# An antibody Fv on an FHA domain: how the interface responds to change

The surface under this binder is strongly basic, with several arginines set around a few greasy side chains and some small polar loop residues. It belongs to an FHA domain-containing protein from Pseudomonadota; FHA domains are best known for recognising phosphothreonine. The binder is an antibody Fv, with a heavy chain (HC) and a light chain (LC). Every structure and outcome here is computed by a prediction model, not measured, and real binding may differ.

Target sequence: MASLSQLVDSVVVTTFEVDKPEVRVGRRADNDIRIDEISVSGHHALIECVANAYLEGTVDYYITDRSSTNGTFVNDLRISDRQRLNSGDRVRIGWNEFRFVDEDESAMEKTAYILD

Starting design: VH: DVQLQESGPSLVKPSQTLSLTCSVTGDISDDDYWSWIRKFPGNRLEYMGYVSDTGITFYNPSLKSRISITRDTSKNQYYLDLNSVTTEDTATYYCANNALDYWGQGTLVTVSA VL: DIVLTQSPATLSVTPGNSVSLSCRASQSVGQILHWYQQKSHESPRLLIKYASESVSGIPSRFSGSGSGTDFTLSINSVETEDFGMYFCQQGYQPLFTFGGGTKLEIK

Folding the sequences together gives this model.
């Protein structure tokens, strides 16, 4: 399970589920995650869920900017190519801040820490 | 690519309304919004505000009681109205696209009694 | 408001020398800082976008660096056509703001 939580002044105000192989993000109503705010392009970004070839039953998440006007940023860095999303990453879409959470990644990180 | 051109009067009297037109040609999309920026004598640039393709506006708070930015979608024209001008509103006025990478040529407006 | 402070206000240089122009933001703008050149009687011309990205048609002697609050525009081997005003602009959030400018002039 993964989610994208919108932040205002570091407080979560809305949470969107990332529950499809392709999750379209943008201002227009035909997106899966609609951010109805002028800084967001009509079709701004794409989040992809890809089955992990090495860890059965897990998925990896990627984000791509779709030639947006105001850009897509991961941890304050503008992305130009397909970018892997890790749990806890901050994502900026236009003027909107989000936190990405992947519950499976977080659980595996805790397990790996314990086994070390 | 887009091309932008400002038009309107070059001289306005104090207390009147400054009215300018931005004419846009080229590739226009639903994602576009159109900005007005002005440059004062002494080279200070001030962002004035924008209007979106659907009529959504943003105004610089220092101007919000005096500014109106509107559009005519049938003409691809975007209008700036600045009410109750003073000599401090003397500036070169530019329109620009949302990324601020295409600018009009600018029009000097002098506010003088 | 996000205040952008440019220094120096005026920079006198002999053509052929290299210069650096500073822009500092009152709060972090990430990489969303752009540089413009404006010559007399011309519109602003975008030189560098997103702190360091090149712009098509701009000479390679222009480069940018920085992130967060501290940004630099570098002009390697200044040419006579480079004299004029230089502005930084943050696109991080509205109200969008510009720096006060640096005037580049012949020494």
């Amino acid at each position: 399970m993964a989610s994208l939580s919108q932040l205002v002044d570091s407080v979560v105000v809305t949470t969107f589920e990332v529950d499809k192989p392709e999750v379209r993000v943008g201002r227009r109503a035909d997106n899966d995650i609609r951010i109805d705010e002028i800084s967001v392009s009509g079709h701004h970004a794409l989040i992809e869920c890809v089955a992990n070839a090495y860890l059965e039953g897990t998925v990896d998440y990627y984000i791509t900017d779709r030639s947006s006007t105001n850009g897509t940023f991961v941890n304050d860095l503008r992305i130009s190519d397909r970018q892997r999303l890790n749990s806890g990453d901050r994502v900026r879409i236009g003027w909107n801040e989000f936190r990405f959470v992947d519950e499976d990644e977080s659980a595996m990180e805790k397990t790996a820490y314990i086994l070390d | 690519d887009v091309q932008l051109q400002e038009s309107g009067p070059s001289l306005v009297k104090p207390s009147q309304t400054l009215s300018l037109t931005c004419s846009v040609t080229g590739d226009i999309s639903d994602d576009d919004y159109w900005s007005w920026i002005r440059k004062f004598p002494g080279n200070r640039l001030e962002y004035m505000g924008y209007v979106s393709d659907t009529g959504i506006t943003f105004y610089n708070p220092s101007l919000k009681s005096r500014i109106s930015i509107t559009r005519d979608t049938s003409k691809n024209q975007y209008y700036l109205d600045l009410n109750s001008v003073t000599t401090e509103d003397t500036a070169t006025y530019y329109c620009a696209n949302n990324a601020l990478d295409y600018w009009g040529q600018g029009t000097l407006v002098t506010v003088s009694a | 408001d996000i205040v952008l402070t440019q220094s120096p206000a005026t920079l006198s240089v002999t053509p052929g020398n290299s210069v650096s122009l500073s822009c500092r933001a009152s709060q972090s703008v990430g990489q969303i800082l752009h540089w413009y050149q404006q010559k007399s009687h011309e519109s602003p011309r975008l030189l560098i976008k997103y702190a360091s990205e090149s712009v098509s048609g701009i000479p390679s002697r222009f480069s940018g660096s920085g992130s967060g609050t501290d940004f630099t525009l570098s002009i390697n081997s200044v040419e006579t056509e480079d004299f004029g005003m230089y502005f930084c602009q943050q696109g991080y959030q509205p109200l969008f703001t510009f720096g006060g400018g640096t005037k580049l002039e012949i020494k």

Residues are numbered sequentially along each chain shown.

## The surface under the binder

The heavy chain covers target residues Arg27, Arg28, Ile38, Ser41 and Gly42. In the starting design, Asp30 and Asp31 in CDR-H1 form salt bridges with Arg28 and Arg27, while Tyr50 in CDR-H2 lies against Ile38 and Trp95. The light chain covers Phe73, Leu77, Arg78, Arg92 and Trp95 of the target. Its Tyr92, in CDR-L3, holds Arg92 through both backbone and side chain, and its Glu53, in CDR-L2, pairs with Arg78.

Each mutant below is compared with the incumbent, the best design so far.

## CDR-H1, CDR-L1 and CDR-L3 along the arginines

The first mutant has tryptophan in place of Asp30 HC and leucine in place of Tyr92 LC. It is predicted to bind far worse, so the starting design remains the incumbent. Asp30 offers a salt bridge to Arg28 of the target, and Tyr92 contacts Arg92 with its ring and hydrogen bonds. The model cannot settle how the mutant docks, so no new contacts can be read. A plausible reason is that both replacements put greasy side chains where polar ones face arginines.

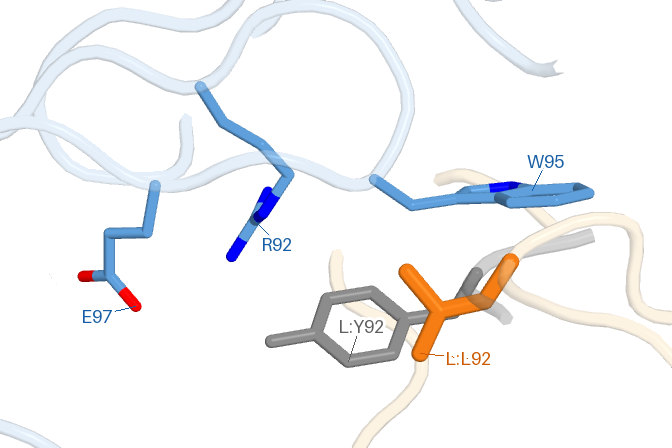
Close-up of leucine in place of Tyr92 LC, with the old side chain in gray, the new one in orange and target residues Arg92, Trp95 and Glu97 in blue. Throughout, dashed lines are the polar contacts of just the one model drawn; a bond that most other predictions lack is treated as absent in the text.

Next come lysine in place of Gln31 LC, in CDR-L1, and methionine in place of Gly91 LC, in CDR-L3. The pair ranks far lower, and the incumbent stays. Gln31 rests against Leu77 of the target, and its side chain hydrogen-bonds to the backbone of Arg78; Gly91 only grazes Trp95. The mutant's docking is unresolved. Lysine may suffer from bringing positive charge close to Arg78, but the methionine could be equally to blame.

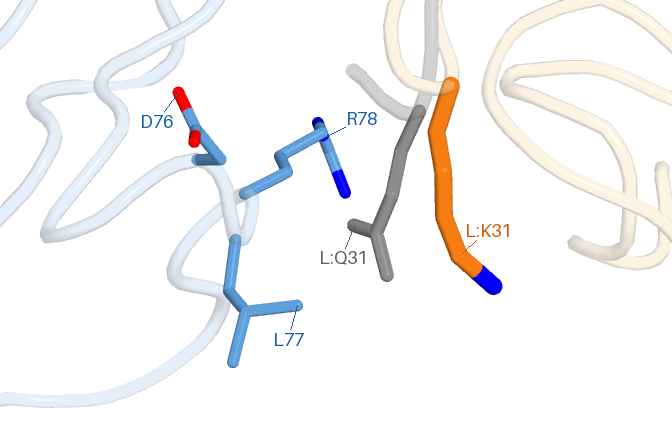
Close-up of lysine in place of Gln31 LC, with target residues Asp76, Leu77 and Arg78.

A single replacement follows: threonine in place of Phe96 LC, in CDR-L3. This is a large predicted gain, and the mutant becomes the incumbent. Phe96 sits against Trp95 of the target, whereas Thr96 makes no lasting contact of its own. Elsewhere, Tyr33 HC now meets Ile38, and the backbone of Gly91 LC hydrogen-bonds to Trp95. The smaller side chain perhaps leaves room for its neighbours to settle.

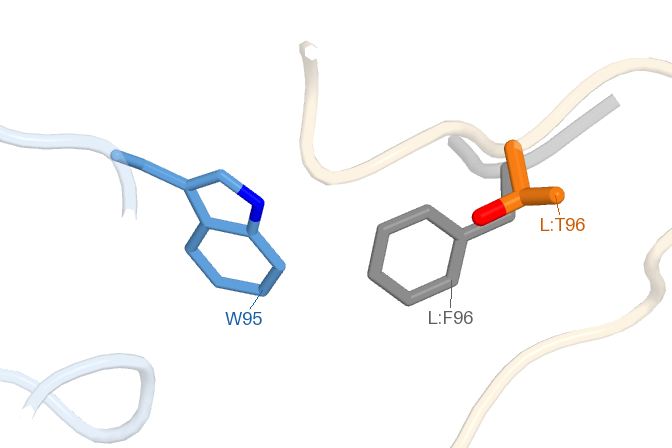
Close-up of threonine in place of Phe96 LC, with target residue Trp95.

Another mutant carries four replacements: asparagine for Asp30 HC, glycine for Asp31 HC, leucine for Gly30 LC and leucine for Tyr92 LC. It ranks far lower, and the incumbent is kept. The two aspartates hold Arg28 and Arg27 of the target, Tyr92 holds Arg92, and Gly30 has only a light touch on Asp76. No trustworthy docking emerges for the mutant. Losing both acidic groups opposite the arginines is a likely contributor, though the four changes cannot be separated.

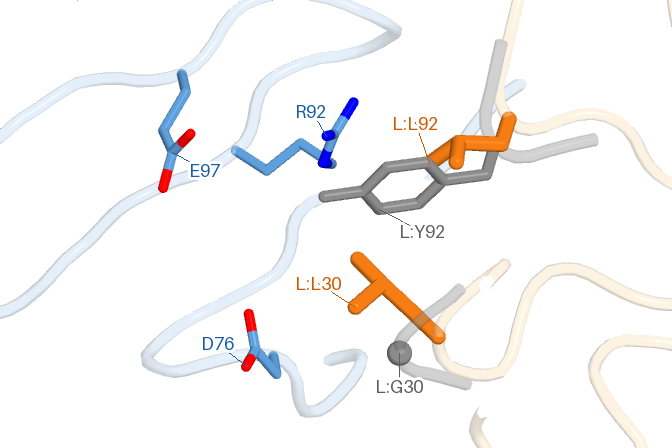
Close-up of leucine in place of Tyr92 LC and of Gly30 LC, with target residues Asp76, Arg92 and Glu97.

## From Arg27 to Phe73 and Trp95

Lysine in place of Asp31 HC is combined with serine in place of Tyr50 HC. A large predicted loss results, and the incumbent stands. Asp31 pairs with Arg27 and also reaches Ser41 and Gly42; Lys31 finds no stable partner. Ser50 keeps only a faint contact with Ile38, where Tyr50 covers both Ile38 and Trp95. The whole binder shifts: Asp32 HC picks up Ser41 and Thr69, but Asp30 HC loses Arg28 and Tyr92 LC loses a hydrogen bond to Arg92. Repulsion between lysine and the target's arginines would fit this.

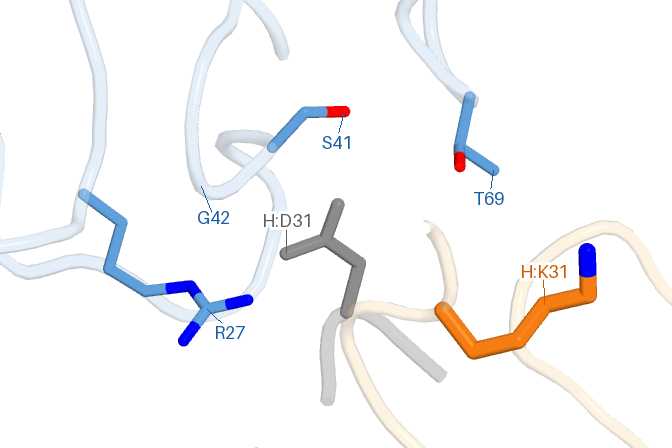
Close-up of lysine in place of Asp31 HC, with target residues Arg27, Ser41, Gly42 and Thr69.

In the light chain, valine replaces Ile32, in CDR-L1, and serine replaces Tyr92. The mutant is predicted to bind far worse and is not carried forward. Ile32 lies against Phe73 of the target, and Tyr92 engages Arg92. The new arrangement is too uncertain to read. Serine keeps a hydroxyl but has no aromatic ring to cover Arg92, which may matter more than the modest trimming of isoleucine to valine.

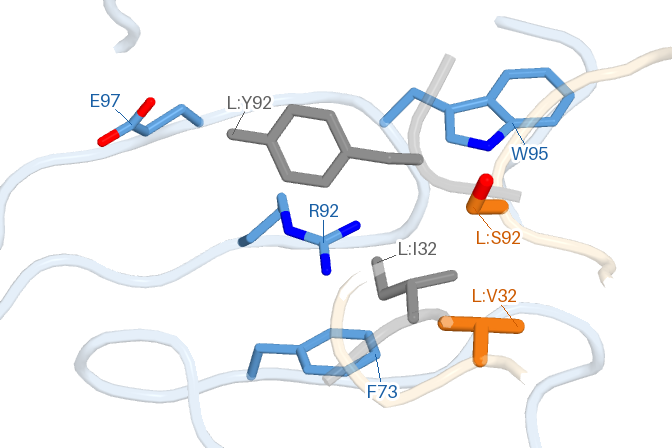
Close-up of serine in place of Tyr92 LC and valine in place of Ile32 LC, with target residues Phe73, Arg92, Trp95 and Glu97.

Phenylalanine in place of Tyr50 LC, in CDR-L2, arrives together with glutamate in place of Pro94 LC, in CDR-L3. This mutant ranks higher by a clear margin and becomes the incumbent. Phe50 keeps the contacts with Phe73 and Arg78 and adds Asn70, while Glu94 still rests against Trp95 as the proline does. A negative charge may simply suit so basic a surface, although no salt bridge from Glu94 appears, and the two changes are not separated.

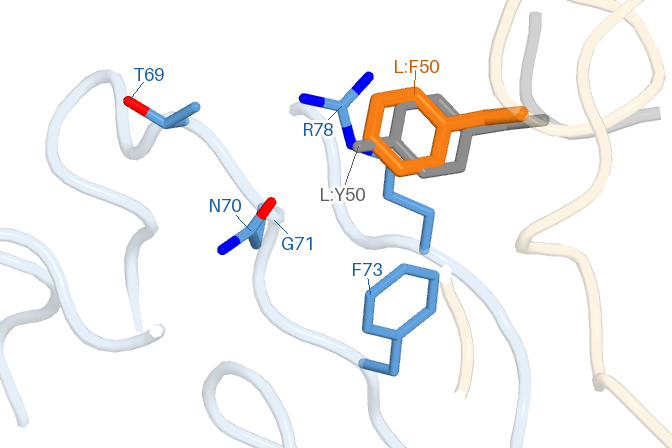
Close-up of phenylalanine in place of Tyr50 LC, with target residues Thr69, Asn70, Gly71, Phe73 and Arg78.

One replacement is made alone at the same CDR-L3 position: tryptophan in place of Glu94 LC. It brings a large predicted loss, and the incumbent keeps Glu94. The glutamate's contact is with Trp95 of the target; with tryptophan, the model no longer gives a dependable docking. Since both proline and glutamate are accommodated here, sheer bulk is the likelier problem.

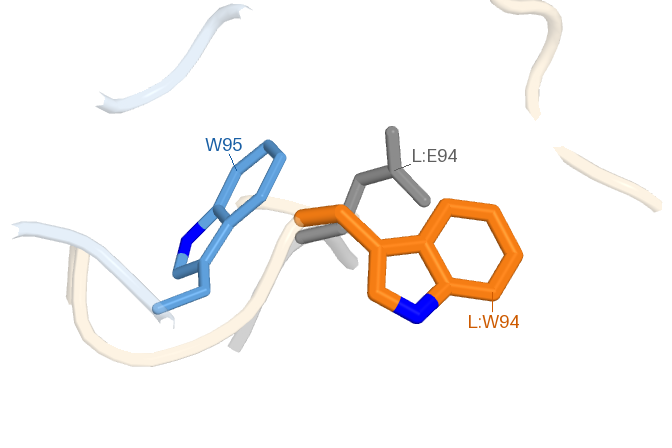
Close-up of tryptophan in place of Glu94 LC, with target residue Trp95.

## The heavy-chain loops around Ile38 and Thr69

Asparagine in place of Ala99 HC, in CDR-H3, is paired with threonine in place of Ser52 LC, in CDR-L2. The mutant ranks level with the incumbent, which is retained. Ala99 hardly reaches Thr69 of the target, whereas Asn99 settles against it, and Ser52 HC also gains contact with Ile38. Residue 52 LC has no lasting contact in either form. The added polar contact at Thr69 appears to be worth little.

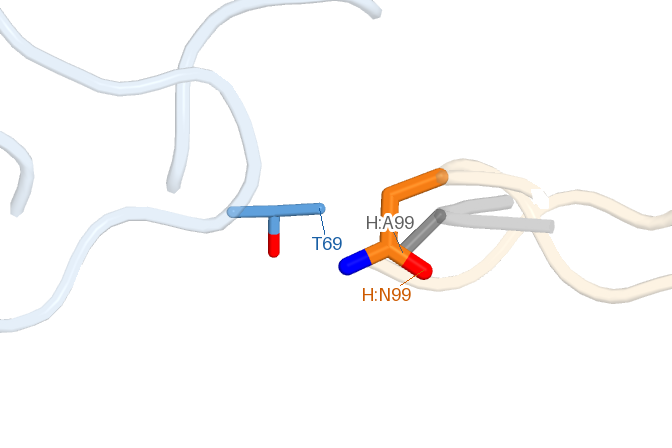
Close-up of asparagine in place of Ala99 HC, with target residue Thr69.

In the next heavy-chain pair, glutamate replaces Tyr33, in CDR-H1, and phenylalanine replaces Ser52, in CDR-H2. It is predicted to bind far worse, leaving the incumbent in place. Contacts alone do not explain this: Glu33 still lies against Ile38, as Tyr33 does, and Phe52 covers Arg27 and Ile38, where Ser52 makes only slight contact with Ile38. One possibility is that a charged glutamate is a poor partner for greasy Ile38.

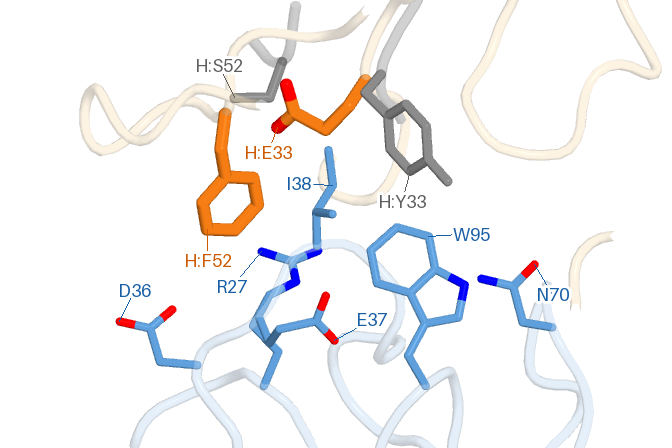
Close-up of phenylalanine in place of Ser52 HC and glutamate in place of Tyr33 HC, with target residues Arg27, Asp36, Glu37, Ile38, Asn70 and Trp95.

Four replacements come together here: serine for Asp31 HC, isoleucine for Tyr33 HC, phenylalanine for Tyr50 HC and phenylalanine for Tyr92 LC. The result ranks far lower, and the incumbent holds. In the incumbent, Asp31 pairs with Arg27, Tyr33 meets Ile38, Tyr50 spans Ile38 and Trp95, and Tyr92 grips Arg92. The mutant has no reliable docking to compare. Serine cannot supply the negative charge that faces Arg27, which may be part of the loss.

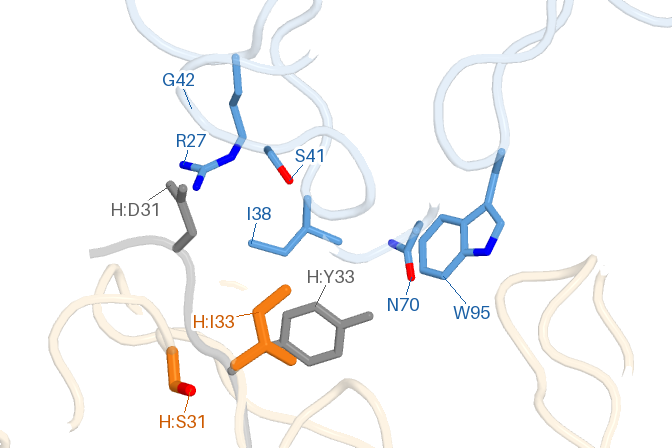
Close-up of isoleucine in place of Tyr33 HC and serine in place of Asp31 HC, laid onto the earlier design's pose, with target residues Arg27, Ile38, Ser41, Gly42, Asn70 and Trp95.

A further mutant has aspartate for Tyr50 HC, proline for Asn98 HC, leucine for Ala99 HC and arginine for Ile32 LC. It shows a large predicted loss, so nothing changes in the incumbent. Tyr50 covers Ile38 and Trp95, Ile32 lies against Phe73, and the two CDR-H3 residues only skim Thr69. How the mutant sits is unclear. Arginine at 32 adds positive charge to a surface already rich in it, a plausible but unproven cause.

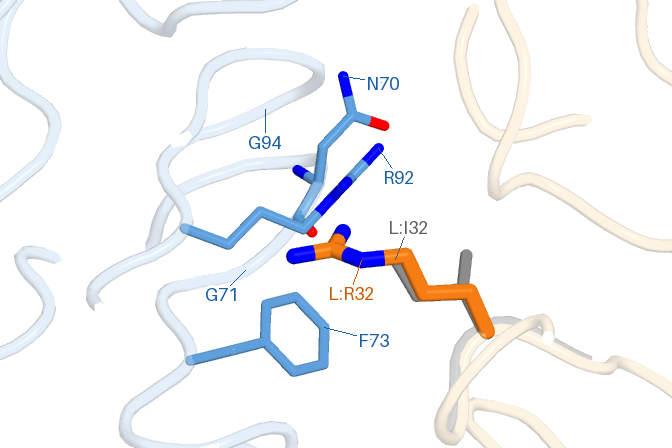
Close-up of arginine in place of Ile32 LC, laid onto the earlier design's pose, with target residues Asn70, Gly71, Phe73, Arg92 and Gly94.

## CDR-H3, CDR-L2 and the arginine-facing loops

Alanine in place of Asn98 HC is combined with tyrosine in place of Phe50 LC, which restores the starting residue there. The mutant ranks about equal to the incumbent, which stays. Ala98 keeps the same slight contact with Thr69 as Asn98. Tyr50 still lies against Phe73 and Arg78, exchanging contact with Asn70 for a side-chain hydrogen bond to the backbone of Thr69. Either aromatic residue seems able to fill this spot.

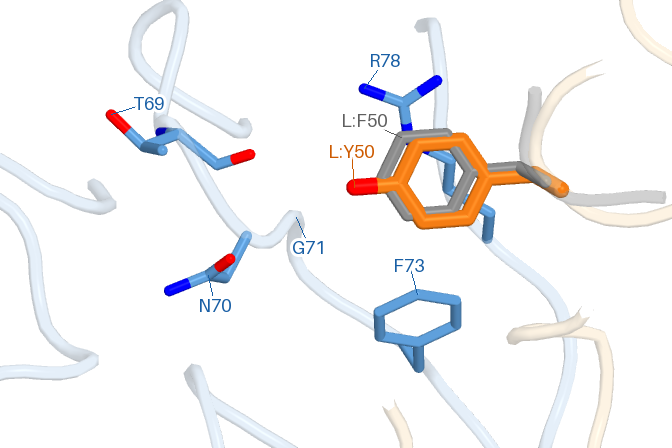
Close-up of tyrosine in place of Phe50 LC, with target residues Thr69, Asn70, Gly71, Phe73 and Arg78.

Methionine in place of Asp31 HC appears with lysine in place of Gly91 LC. Together they are predicted to bind far worse, and the incumbent remains. Met31 has no lasting contact, though Asp32 HC now forms a salt bridge with Arg27. Lys91 keeps the backbone hydrogen bond to Trp95 and adds one to Asn70. These gains do not offset the loss, perhaps because the mutant gives up an acid and adds a base against a basic surface.

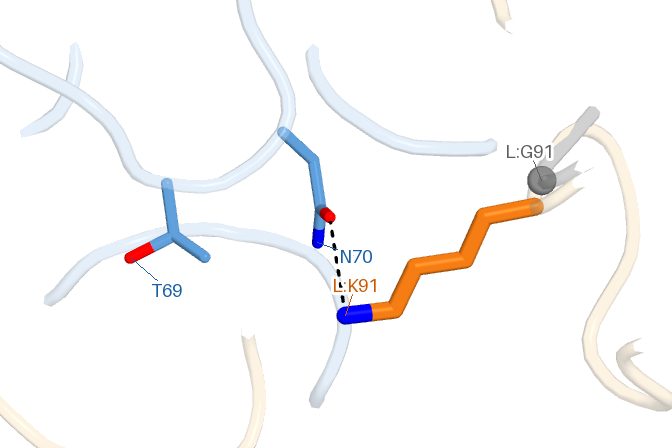
Close-up of lysine in place of Gly91 LC, with target residues Thr69 and Asn70.

In another four-part mutant, glutamate replaces Asp30 HC, aspartate replaces Thr54 HC in CDR-H2, asparagine replaces Ile32 LC and threonine replaces Ser52 LC. It is predicted to bind better, a plain gain, and becomes the incumbent. Glu30 keeps the salt bridge with Arg28 and lies against it as well. Asp54 forms a new one with Arg27, while Asp31 HC loses its own. Asn32 still meets Phe73, and Thr52 remains without contact. Elsewhere, Asn98 HC settles against Thr69, Phe50 LC reaches Gly71, and the backbones of Gln31 LC and target Asp76 hydrogen-bond. The added acid opposite the arginines is a reasonable explanation, but the four changes are not isolated.

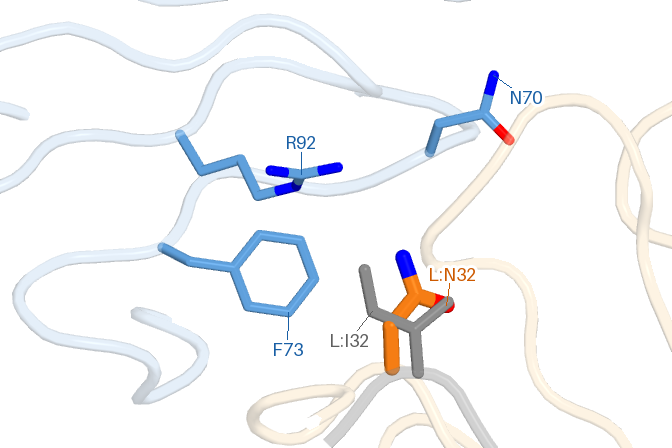
Close-up of asparagine in place of Ile32 LC, with target residues Asn70, Phe73 and Arg92.

## The finished interface

This incumbent is the overall best, ranking far above the starting design, and the model is confident of its predicted interface.

Final design: VH: DVQLQESGPSLVKPSQTLSLTCSVTGDISEDDYWSWIRKFPGNRLEYMGYVSDDGITFYNPSLKSRISITRDTSKNQYYLDLNSVTTEDTATYYCANNALDYWGQGTLVTVSA VL: DIVLTQSPATLSVTPGNSVSLSCRASQSVGQNLHWYQQKSHESPRLLIKFATESVSGIPSRFSGSGSGTDFTLSINSVETEDFGMYFCQQGYQELTTFGGGTKLEIK

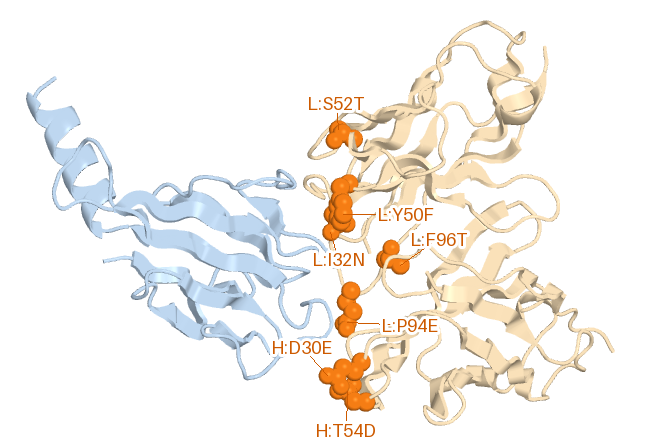
The whole final complex, with the target in pale blue, the binder in pale orange and the side chains that differ from the start as orange spheres.

## What this target wants from a binder

The predictions favor acidic side chains opposite Arg27, Arg28 and Arg78. HC position 30 does well as aspartate or glutamate, and HC 54 as aspartate. Asp31 HC is worth keeping: lysine, glycine, serine and methionine there all appear in mutants that rank far lower, though always with other changes. Glu53 LC pairs with Arg78 and is never varied.

Tyrosines carry much of the remainder. Tyr92 LC meets Arg92 with its ring and hydrogen bonds, and every mutant that replaces it falls far behind, again in company. Tyr33 and Tyr50 HC cover Ile38, with the same pattern and the same doubt. At LC 50, an aromatic residue is favored, and tyrosine and phenylalanine look interchangeable.

Near Trp95, size matters. Threonine over phenylalanine at LC 96 and glutamate over tryptophan at LC 94 are the two preferences seen in isolation, and both are large. Gly91 LC is best left small. LC 32 accepts isoleucine or asparagine against Phe73, while CDR-H3 tolerates small changes near Thr69 with little effect.

What to avoid is added positive charge, since each mutant that gains a lysine or arginine ranks far lower, and bulky side chains beside Trp95.